A lone tryptophan sits in a loop of this binding site, in the company of valines, leucines and several charged side chains. The site belongs to a DUF2797 domain-containing protein from Streptomyces, and the binder is a nanobody.

Target sequence: MAADTYADDPRPYRVYLAWFGPGLVKVGITGVAREGVRLLEQGALAYCWLGQGPLMAARRAEEVVRHGLGVPDRIPYARKRAARAGGGDCRSELERVHGAARKVPGWPETLEPLPDEVVEHGAVFGLPLPYGGLVRGLRDGAVLVGTVRGVAGPDVHLDVAGEPATVVLDTRRLAGWCLAGVGEDAVTTAGLVERVEEGGEQGELF

Starting nanobody: QVQLQESGGGLVQAGGSLRLSCAASGSVSFILMMGWYRQAPGKQREFVAISLLLYTYLAGSVKGRFTISRDNAKNTVYLQMNSLEPEDTAVYYCNVLQNGVDYWGQGTQVTVSA

The two are predicted to dock like this:
């Protein structure tokens, strides 16, 4: 044992099922110290834990769920955003997948199973958050004026004058920008993009 | 690089109050999530509270006794701890999420005597 090895051998990982709306369940892994924060980061509307163990056991369980149940490990943000208008039965869907996962052969021995206790984020995020478009035209001097209605993952949903549904600012796009306040009479000059239907927007992960 | 400076820890009798603060500095841009975790001797680090821009989320064990708030202009998060119990004794760690990267403070000791 090296002198710098801590008694906290590799931090246990948890395997989760995350629900983003009807039919939108994914599987993933997060560290125990993070608890449910990973699910907040991803904008999961509900989740439950499958099991806890070493990293390689968690990765094996994730693979078993993906291949044995066809549960993806990624859902595009466009699909997540479209589903935030509400609806569906997160408890029924998560409990069904959780129960099915326990029956798939190949479950790793070192992953301790966890109960199917569902956690919901609707109130935390401010749902429902109907999706009316995405902020796109960020540039020097661009102005965005609106009222924050809710937050899901990296997305801030705003009421913007003239828009019938909330507009999303993906805060990951603010990396490297300096932000300043604007005067009382300022109007939005940042470009907005109308909602893209399912399958129209790609490349965004988690 | 984001640096986190916690303050406000100390020794307090059961039933007392403490207020922790954590200021983020360095390469700060837009911080979506700021929060607190704690680790008692011989136990794993556990979630305490998080501020997600407009919303807060507290661990069940501290709900009703602790509140979390933030000052976005100062990039500072606060944890108001009331009705402290000996079971709250722990090192409290500040956590900040910026652009998908977690930053952690060095921790501040809170000790609650019976």
């Amino acid at each position: 044992m090296a002198a710098d090895t801590y008694a906290d051998d590799p931090r246990p990982y948890r395997v989760y099922l995350a629900w983003f709306g009807p039919g939108l369940v994914k599987v993933g892994i997060t560290g125990v110290a993070r608890e449910g924060v990973r699910l907040l980061e991803q904008g999961a509307l509900a989740y439950c834990w499958l099991g806890q163990g070493p990293l390689m056991a968690a990765r094996r369980a994730e693979e078993v769920v993906r291949h044995g149940l066809g549960v993806p490990d990624r859902i595009p943000y466009a699909r997540k955003r479209a589903a935030r208008a509400g609806g569906g039965d997160c408890r029924s869907e998560l409990e069904r997948v959780h129960g099915a996962a326990r029956k798939v052969p190949g479950w790793p021995e070192t992953l301790e199973p966890l109960p199917d206790e569902v956690v919901e984020h609707g109130a935390v995020f401010g749902l429902p958050l109907p999706y009316g478009g995405l902020v796109r035209g960020l540039r020097d001097g661009a102005v965005l004026v609106g009222t924050v209605r809710g937050v899901a993952g990296p997305d801030v949903h705003l009421d913007v004058a003239g828009e019938p549904a909330t507009v999303v600012l993906d805060t990951r796009r603010l990396a490297g920008w300096c932000l300043a306040g604007v005067g009382e009479d300022a109007v939005t000059t940042a470009g907005l993009v109308e909602r893209v239907e399912e399958g129209g927007e790609q490349g965004e992960l988690f | 690089q984001v640096q986190l400076q916690e303050s406000g820890g100390g020794l307090v009798q059961a039933g007392g109050s403490l207020r922790l603060s954590c200021a983020a500095s360095g390469s700060v841009s837009f911080i979506l999530m700021m929060g607190w975790y704690r680790q008692a001797p011989g136990k794993q680090r556990e979630f305490v509270a998080i501020s997600l821009l407009l919303y807060t989320y507290l661990a069940g064990s501290v709900k009703g006794r602790f509140t979390i708030s933030r000052d976005n202009a100062k990039n500072t998060v606060y944890l108001q701890m009331n009705s402290l119990e000996p079971e709250d004794t722990a090192v409290y760690y500040c956590n900040v999420l910026q652009n998908g990267v977690d930053y952690w403070g060095q921790g501040t000791q809170v000790t609650v005597s019976a």

All structures and outcomes here are computed rather than measured, so real binding may differ. Numbering runs sequentially along each chain and follows no antibody scheme. Each step makes one or more swaps in the incumbent, the best binder so far.

Problem: Q98L changes a CDR3 glutamine that has no lasting contact with the target. If this variant were built, would it be predicted to outbind the starting design?

Solution: Probably not; they come out even, and the start remains the incumbent. Leucine finds no partner either, which likely explains the tie.

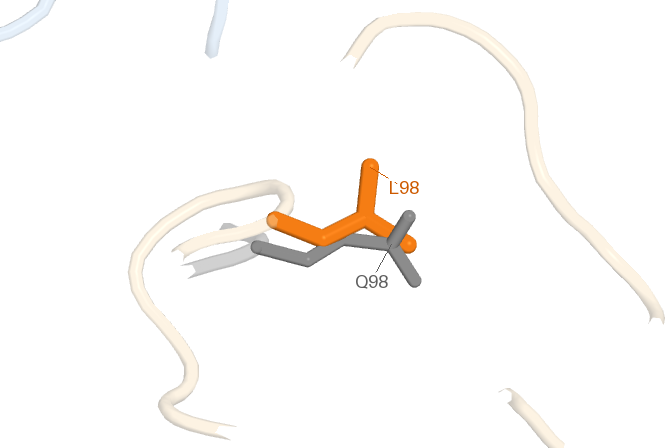
Q98L, with the old side chain gray and the new one orange; target residues, blue in other close-ups, are too distant to draw. Dashes in these pictures mark polar contacts in a single prediction; some don't hold up in repeat predictions, and the text doesn't count them.

Problem: Y57A removes a CDR2 ring that grazes target L40. If the binder carried it, would predicted binding strengthen?

Solution: No, it stays about the same, and the swap is set aside. Alanine has no regular contact with the target, so the tyrosine's light touch seems to add little.

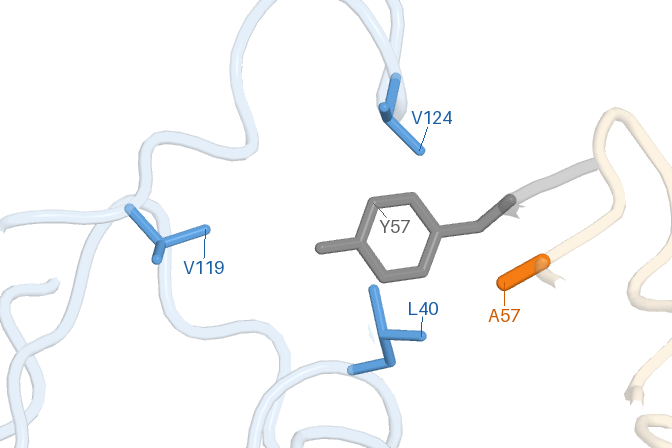
Y57A beside target L40, V119 and V124.

Problem: Y55F takes the hydroxyl off a CDR2 tyrosine resting on target V124 and F125. Would the variant be expected to bind less well than the incumbent?

Solution: No, comparable binding is predicted, and tyrosine stays. The phenylalanine lies against target G150 and V151, while binder I50 meets target L40 and binder L53 meets target V148. The hydroxyl appears dispensable in this nonpolar setting.

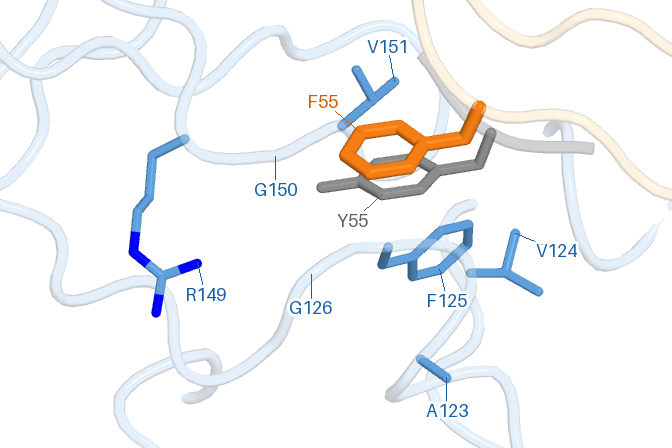
Y55F among target V124, F125, G150 and V151.

Problem: Binder Y57 brushes target L40. What happens to predicted affinity when Y57F is introduced?

Solution: It falls, and the incumbent stands. The variant cannot be placed reliably on the target. The contacts do not explain why losing the hydroxyl hurts when losing the whole ring does not.

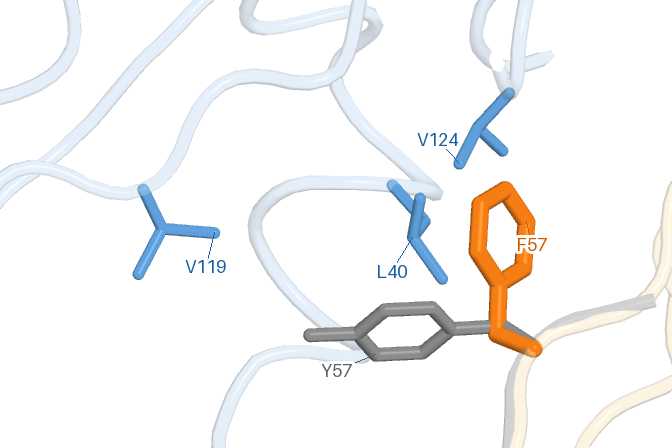
Y57F overlaid on the earlier pose, near target L40, V119 and V124.

Problem: This step pairs I50R with Y55Q in CDR2. The isoleucine skims target V37 and L40, and the tyrosine leans on target V124 and F125. Would the variant be expected to beat the incumbent at binding?

Solution: Probably not; it falls far short and is dropped. No dependable binding arrangement emerges. Polar side chains may suit this greasy surface poorly, though neither swap can be blamed alone.

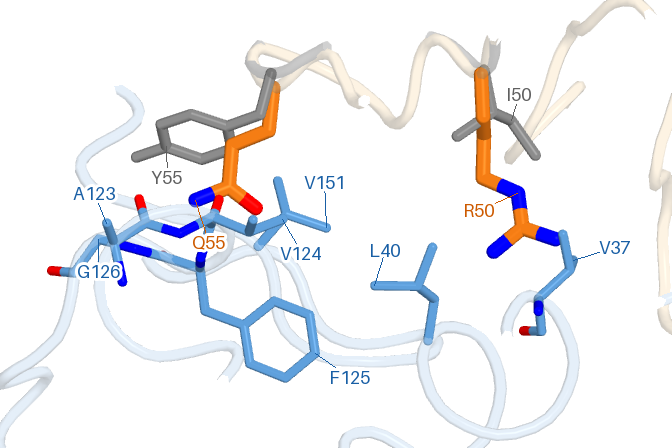
I50R and Y55Q overlaid on the earlier pose, with target V37, L40, V124 and F125.

Problem: Binder L54 in CDR2 touches target V148, and binder D102 in CDR3 forms a salt bridge with target R34 while lying near the like-charged target E41. With L54P and D102E, would modelled binding get stronger?

Solution: No, it weakens greatly, and neither swap is kept. The binder's placement becomes uncertain. Proline may distort CDR2, or the longer glutamate may press closer to target E41.

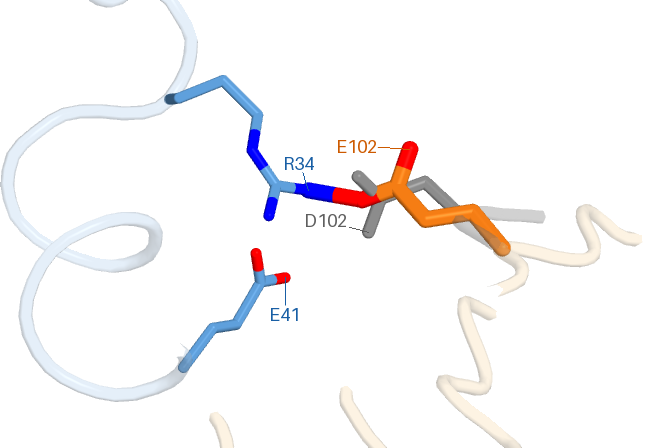
D102E with target R34 and E41.

Problem: Y57K replaces the tyrosine grazing target L40, and D102R reverses the charge that sits by target R34 and E41. Would a variant with this pair be predicted to bind less well than the incumbent?

Solution: No; far better binding is expected, and both swaps enter the new incumbent. Binder K57 lies on target V37. Binder R102 makes a salt bridge with target E41, although it now shares a charge with nearby target R34. In the binder's framework, Y37 gains a hydrogen bond to target R34, and Q44 meets target Y6 and hydrogen-bonds to target D9. Positive charge plausibly suits this acid-bearing region, but the credit belongs to the pair.

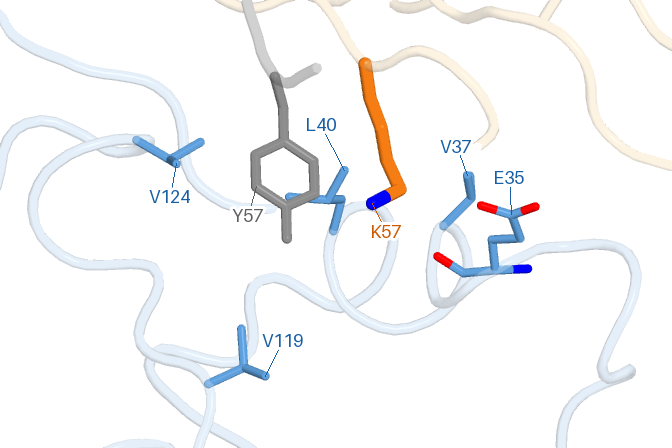
Y57K near target E35, V37 and L40.

Problem: Binder M33 in CDR1 rests against target E41. What happens to computed affinity with M33R?

Solution: It drops steeply, so methionine stays. The prediction settles on no clear complex. Despite the adjacent glutamate, arginine may be too bulky here, or be repelled by target R34.

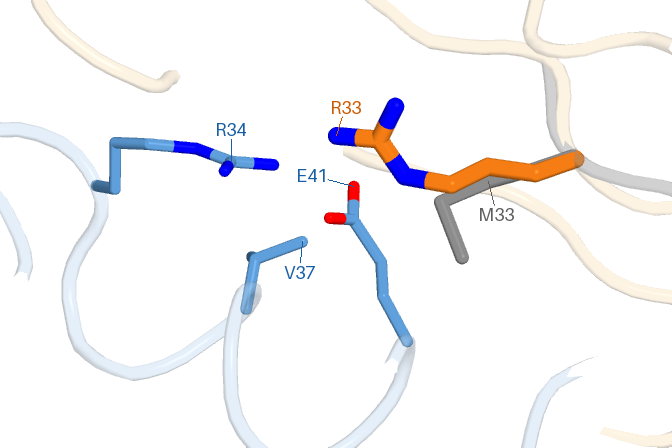
M33R overlaid on the earlier pose, with target R34, V37 and E41.

Problem: L52T puts a smaller, polar side chain where a CDR2 leucine presses on target V151. Once built, would this variant be predicted to outbind the incumbent?

Solution: Most likely, yes, and it becomes the incumbent. Threonine holds no contact of its own, but binder L54 now settles on target F125, G150 and V151. Binder L53 leaves target V151, and binder N99 leaves target L174. The smaller residue probably makes room for L54 to seat itself.

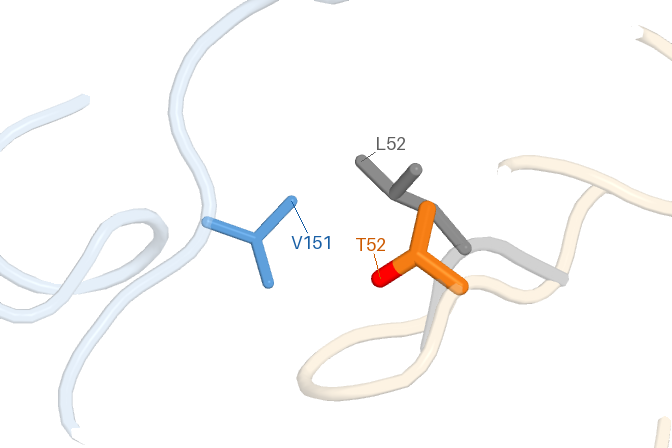
L52T beside target V151.

Problem: M33R comes together with N99Y. The methionine touches target E41, while the CDR3 asparagine hydrogen-bonds to the backbone of target T171 and meets target A175. Would the two swaps strengthen predicted binding?

Solution: No, it weakens severely, and both are discarded. The variant has no trustworthy placement. M33R does similar harm alone, so this step says little about N99Y.

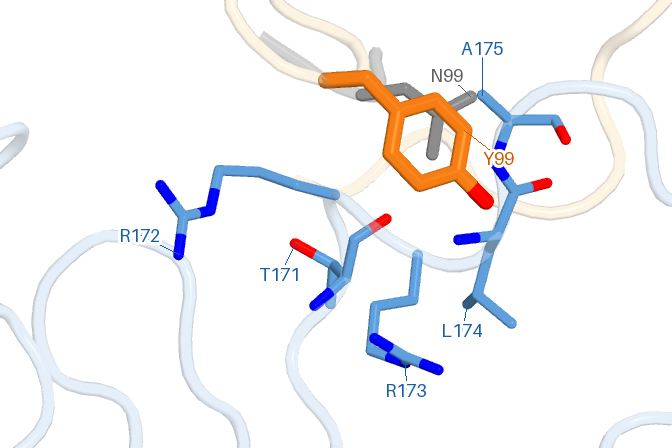
N99Y overlaid on the earlier pose, along target T171 to A175.

Problem: Binder S29 in CDR1 hydrogen-bonds to the backbone of target L174 and W177, and binder R102 pairs with target E41 near target R34. Would weaker binding be expected with S29R and R102P?

Solution: Yes, weaker binding is predicted, and the incumbent holds. The new arginine only skims target W177 and L179, and proline engages nothing. Binder N99 gains target R172, while binder K57 loses target E35. Losing the hydrogen bonds, the salt bridge or both could account for the decline.

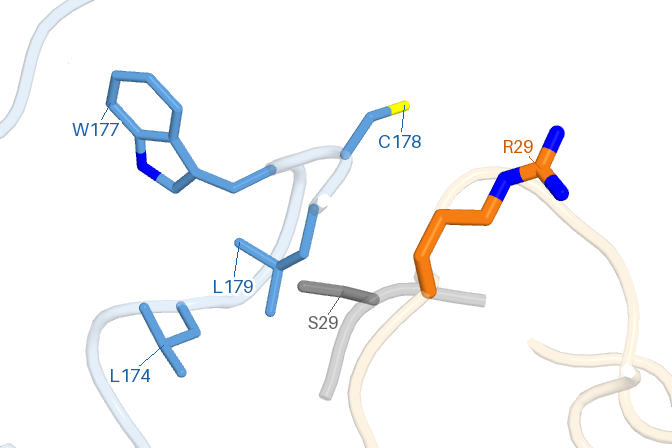
S29R with target L174, W177 and L179.

Problem: Binder L54 nestles against target F125, G150 and V151. What does L54Y do to predicted affinity?

Solution: It falls sharply, and leucine is retained. The binder sits differently, with the tyrosine against target A123, G126, L127 and L129 and hydrogen-bonded to the L127 backbone. The ring is probably too large for the leucine's niche, and its new contacts do not appear to compensate.

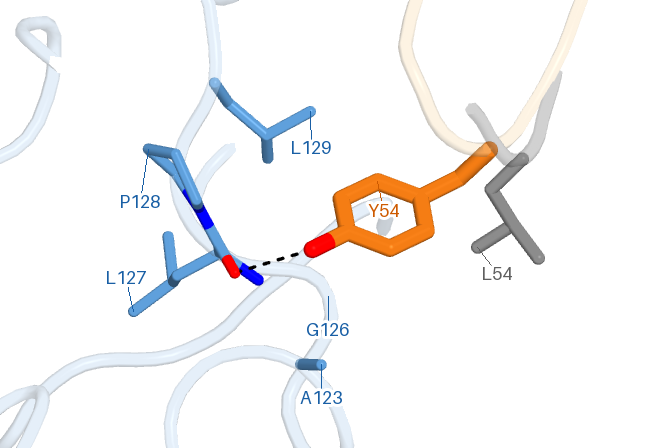
L54Y with the old binder overlaid on the new pose, near target A123, G126, L127 and L129.

Problem: A59S adds a hydroxyl to a CDR2 alanine that just reaches target E35. Would this variant be expected to bind better than the incumbent?

Solution: Probably not; they are level, and alanine stays. Serine hydrogen-bonds to target E35, but binder K57 loses its contact with that residue, so the changes may cancel.

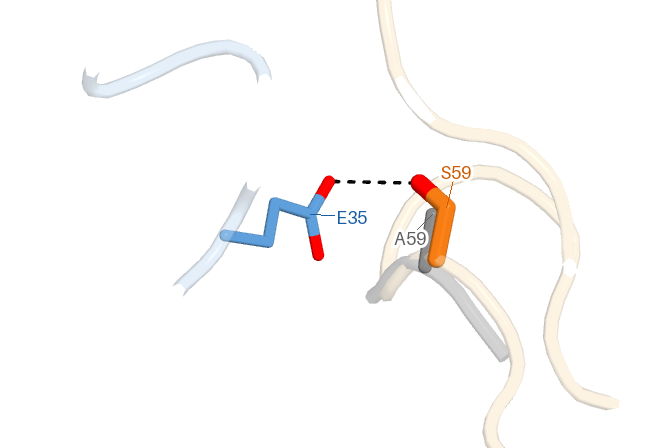
A59S beside target E35.

Problem: In the incumbent, I50 sits against target V37. If the binder carried I50L, would modelled binding get stronger?

Solution: Yes, it strengthens, and the swap is carried forward. Leucine makes only glancing contact with target V37 and L40, so the contacts do not explain the gain. Its different branching may simply fit better.

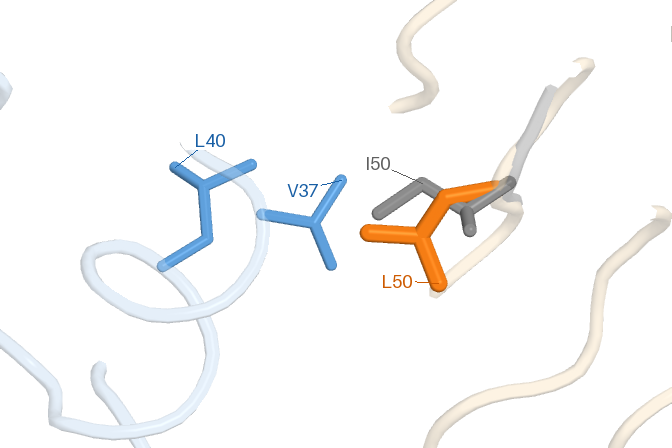
I50L with target V37 and L40.

Problem: Binder Y55 now lies among target L40, V124, F125 and V151. Would the Y55M variant be expected to bind less well?

Solution: Yes, much weaker binding is predicted, and tyrosine remains. Methionine keeps only target V124. Binder Q44, L54 and K57 lose their links to target D9, F125 and L40 respectively, though binder L53 gains target V151 and binder N99 gains target R172. Given the earlier tie with phenylalanine, a broad aromatic ring seems to be what matters.

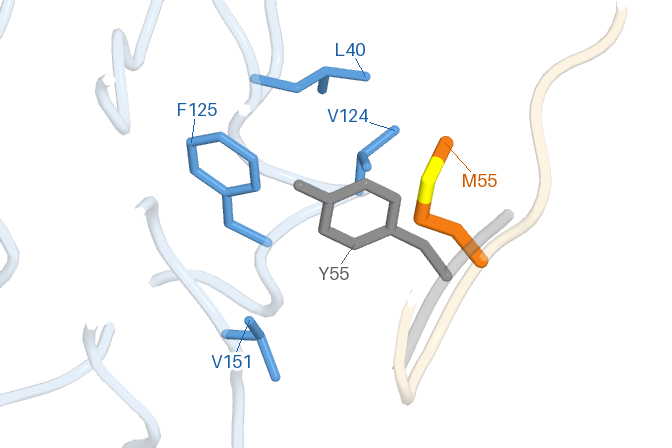
Y55M among target L40, V124, F125 and V151.

Problem: Binder L97 in CDR3 leans on target E41. What happens to computed affinity when L97Y is introduced?

Solution: It holds steady, and the swap is not adopted. Tyrosine keeps that contact and hydrogen-bonds to target R38. Binder M33 and L53 reach target G153 and V156 respectively, and binder N99 trades target A175 for R172. The added hydrogen bond may do little more than replace one to water.

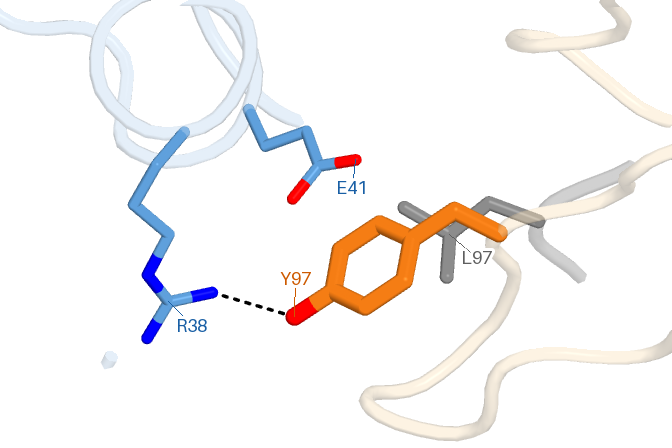
L97Y with target R38 and E41.

Problem: L50M lengthens the side chain that lightly touches target V37 and L40. If built, would this variant be predicted to beat the incumbent at binding?

Solution: Probably not; it trails by a wide margin and is rejected. Methionine finds no stable contact, and binder Q44, F47 and L54 lose interactions with target D9, E35 and F125 respectively. A flexible, unbranched chain may support the surrounding interface less well.

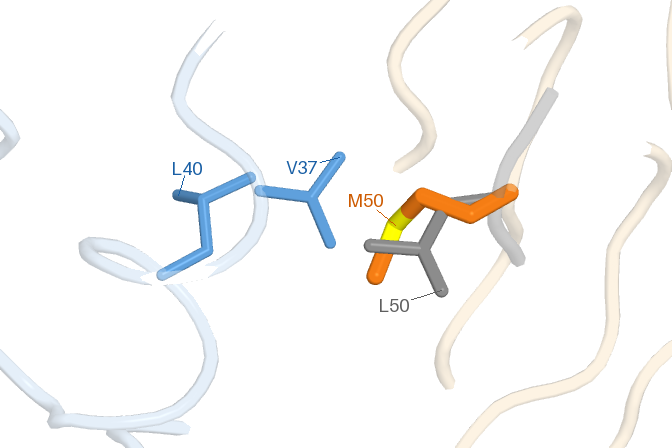
L50M near target V37 and L40.

Problem: T52L restores the original leucine where threonine now grazes target V151. Would predicted binding get stronger?

Solution: No, it weakens greatly, and threonine is kept. Leucine also only grazes target V151. Binder L53 regains that valine and binder F30 meets target V156, but binder L54 loses target F125, and binder S29 loses its hydrogen bonds to the backbone of target L174 and W177. This supports the idea that position 52 acts through the seating of other residues.

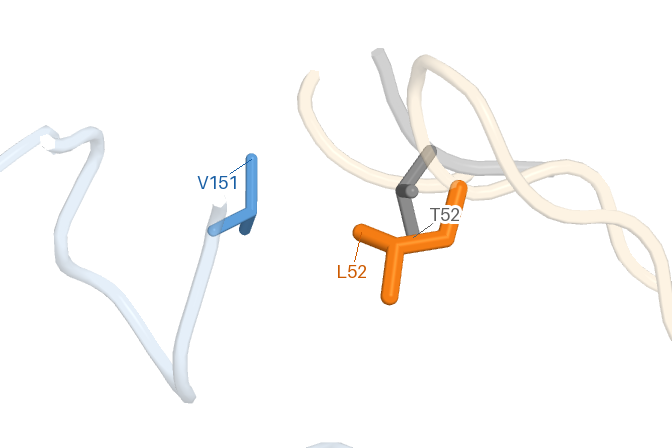
T52L beside target V151.

The best design overall carries I50L, L52T, Y57K and D102R. It is predicted to bind far better than the start, and its interface is modelled with confidence.

Final sequence: QVQLQESGGGLVQAGGSLRLSCAASGSVSFILMMGWYRQAPGKQREFVALSTLLYTKLAGSVKGRFTISRDNAKNTVYLQMNSLEPEDTAVYYCNVLQNGVRYWGQGTQVTVSA

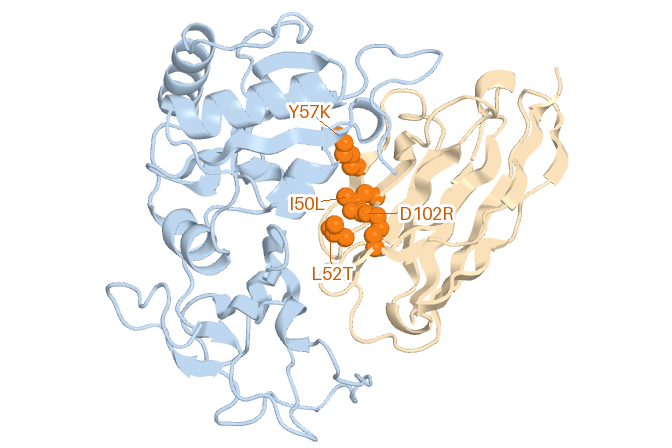
The whole final complex, with the target pale blue, the binder pale orange and the side chains changed by I50L, L52T, Y57K and D102R as orange spheres.

The predictions favor a binder whose CDR2 covers the nonpolar patch of target L40, V124, F125, G150 and V151, using leucine at 54 and an aromatic ring at 55. Behind these, they prefer leucine at 50 and the small threonine at 52, although neither touches the target much.

Toward target E35, V37 and E41, they favor binder K57 and R102, introduced only as a pair, with M33 left in place. Binder S29 offers a small hydrogen-bonding side chain to the backbone at target L174 and W177, and binder F30 and L32 add nonpolar contact. Framework residues Y37, Q44 and F47 extend the interface toward target D9 and R34.

The predictions disfavor arginine at binder position 33, methionine at 50 or 55, leucine at 52, tyrosine at 54 and phenylalanine at 57. Proline at 54 or 102 and polar residues at 50 and 55 are suspect, but appear only in paired swaps. Extra hydrogen bonds from 59 or 97 bring no predicted gain.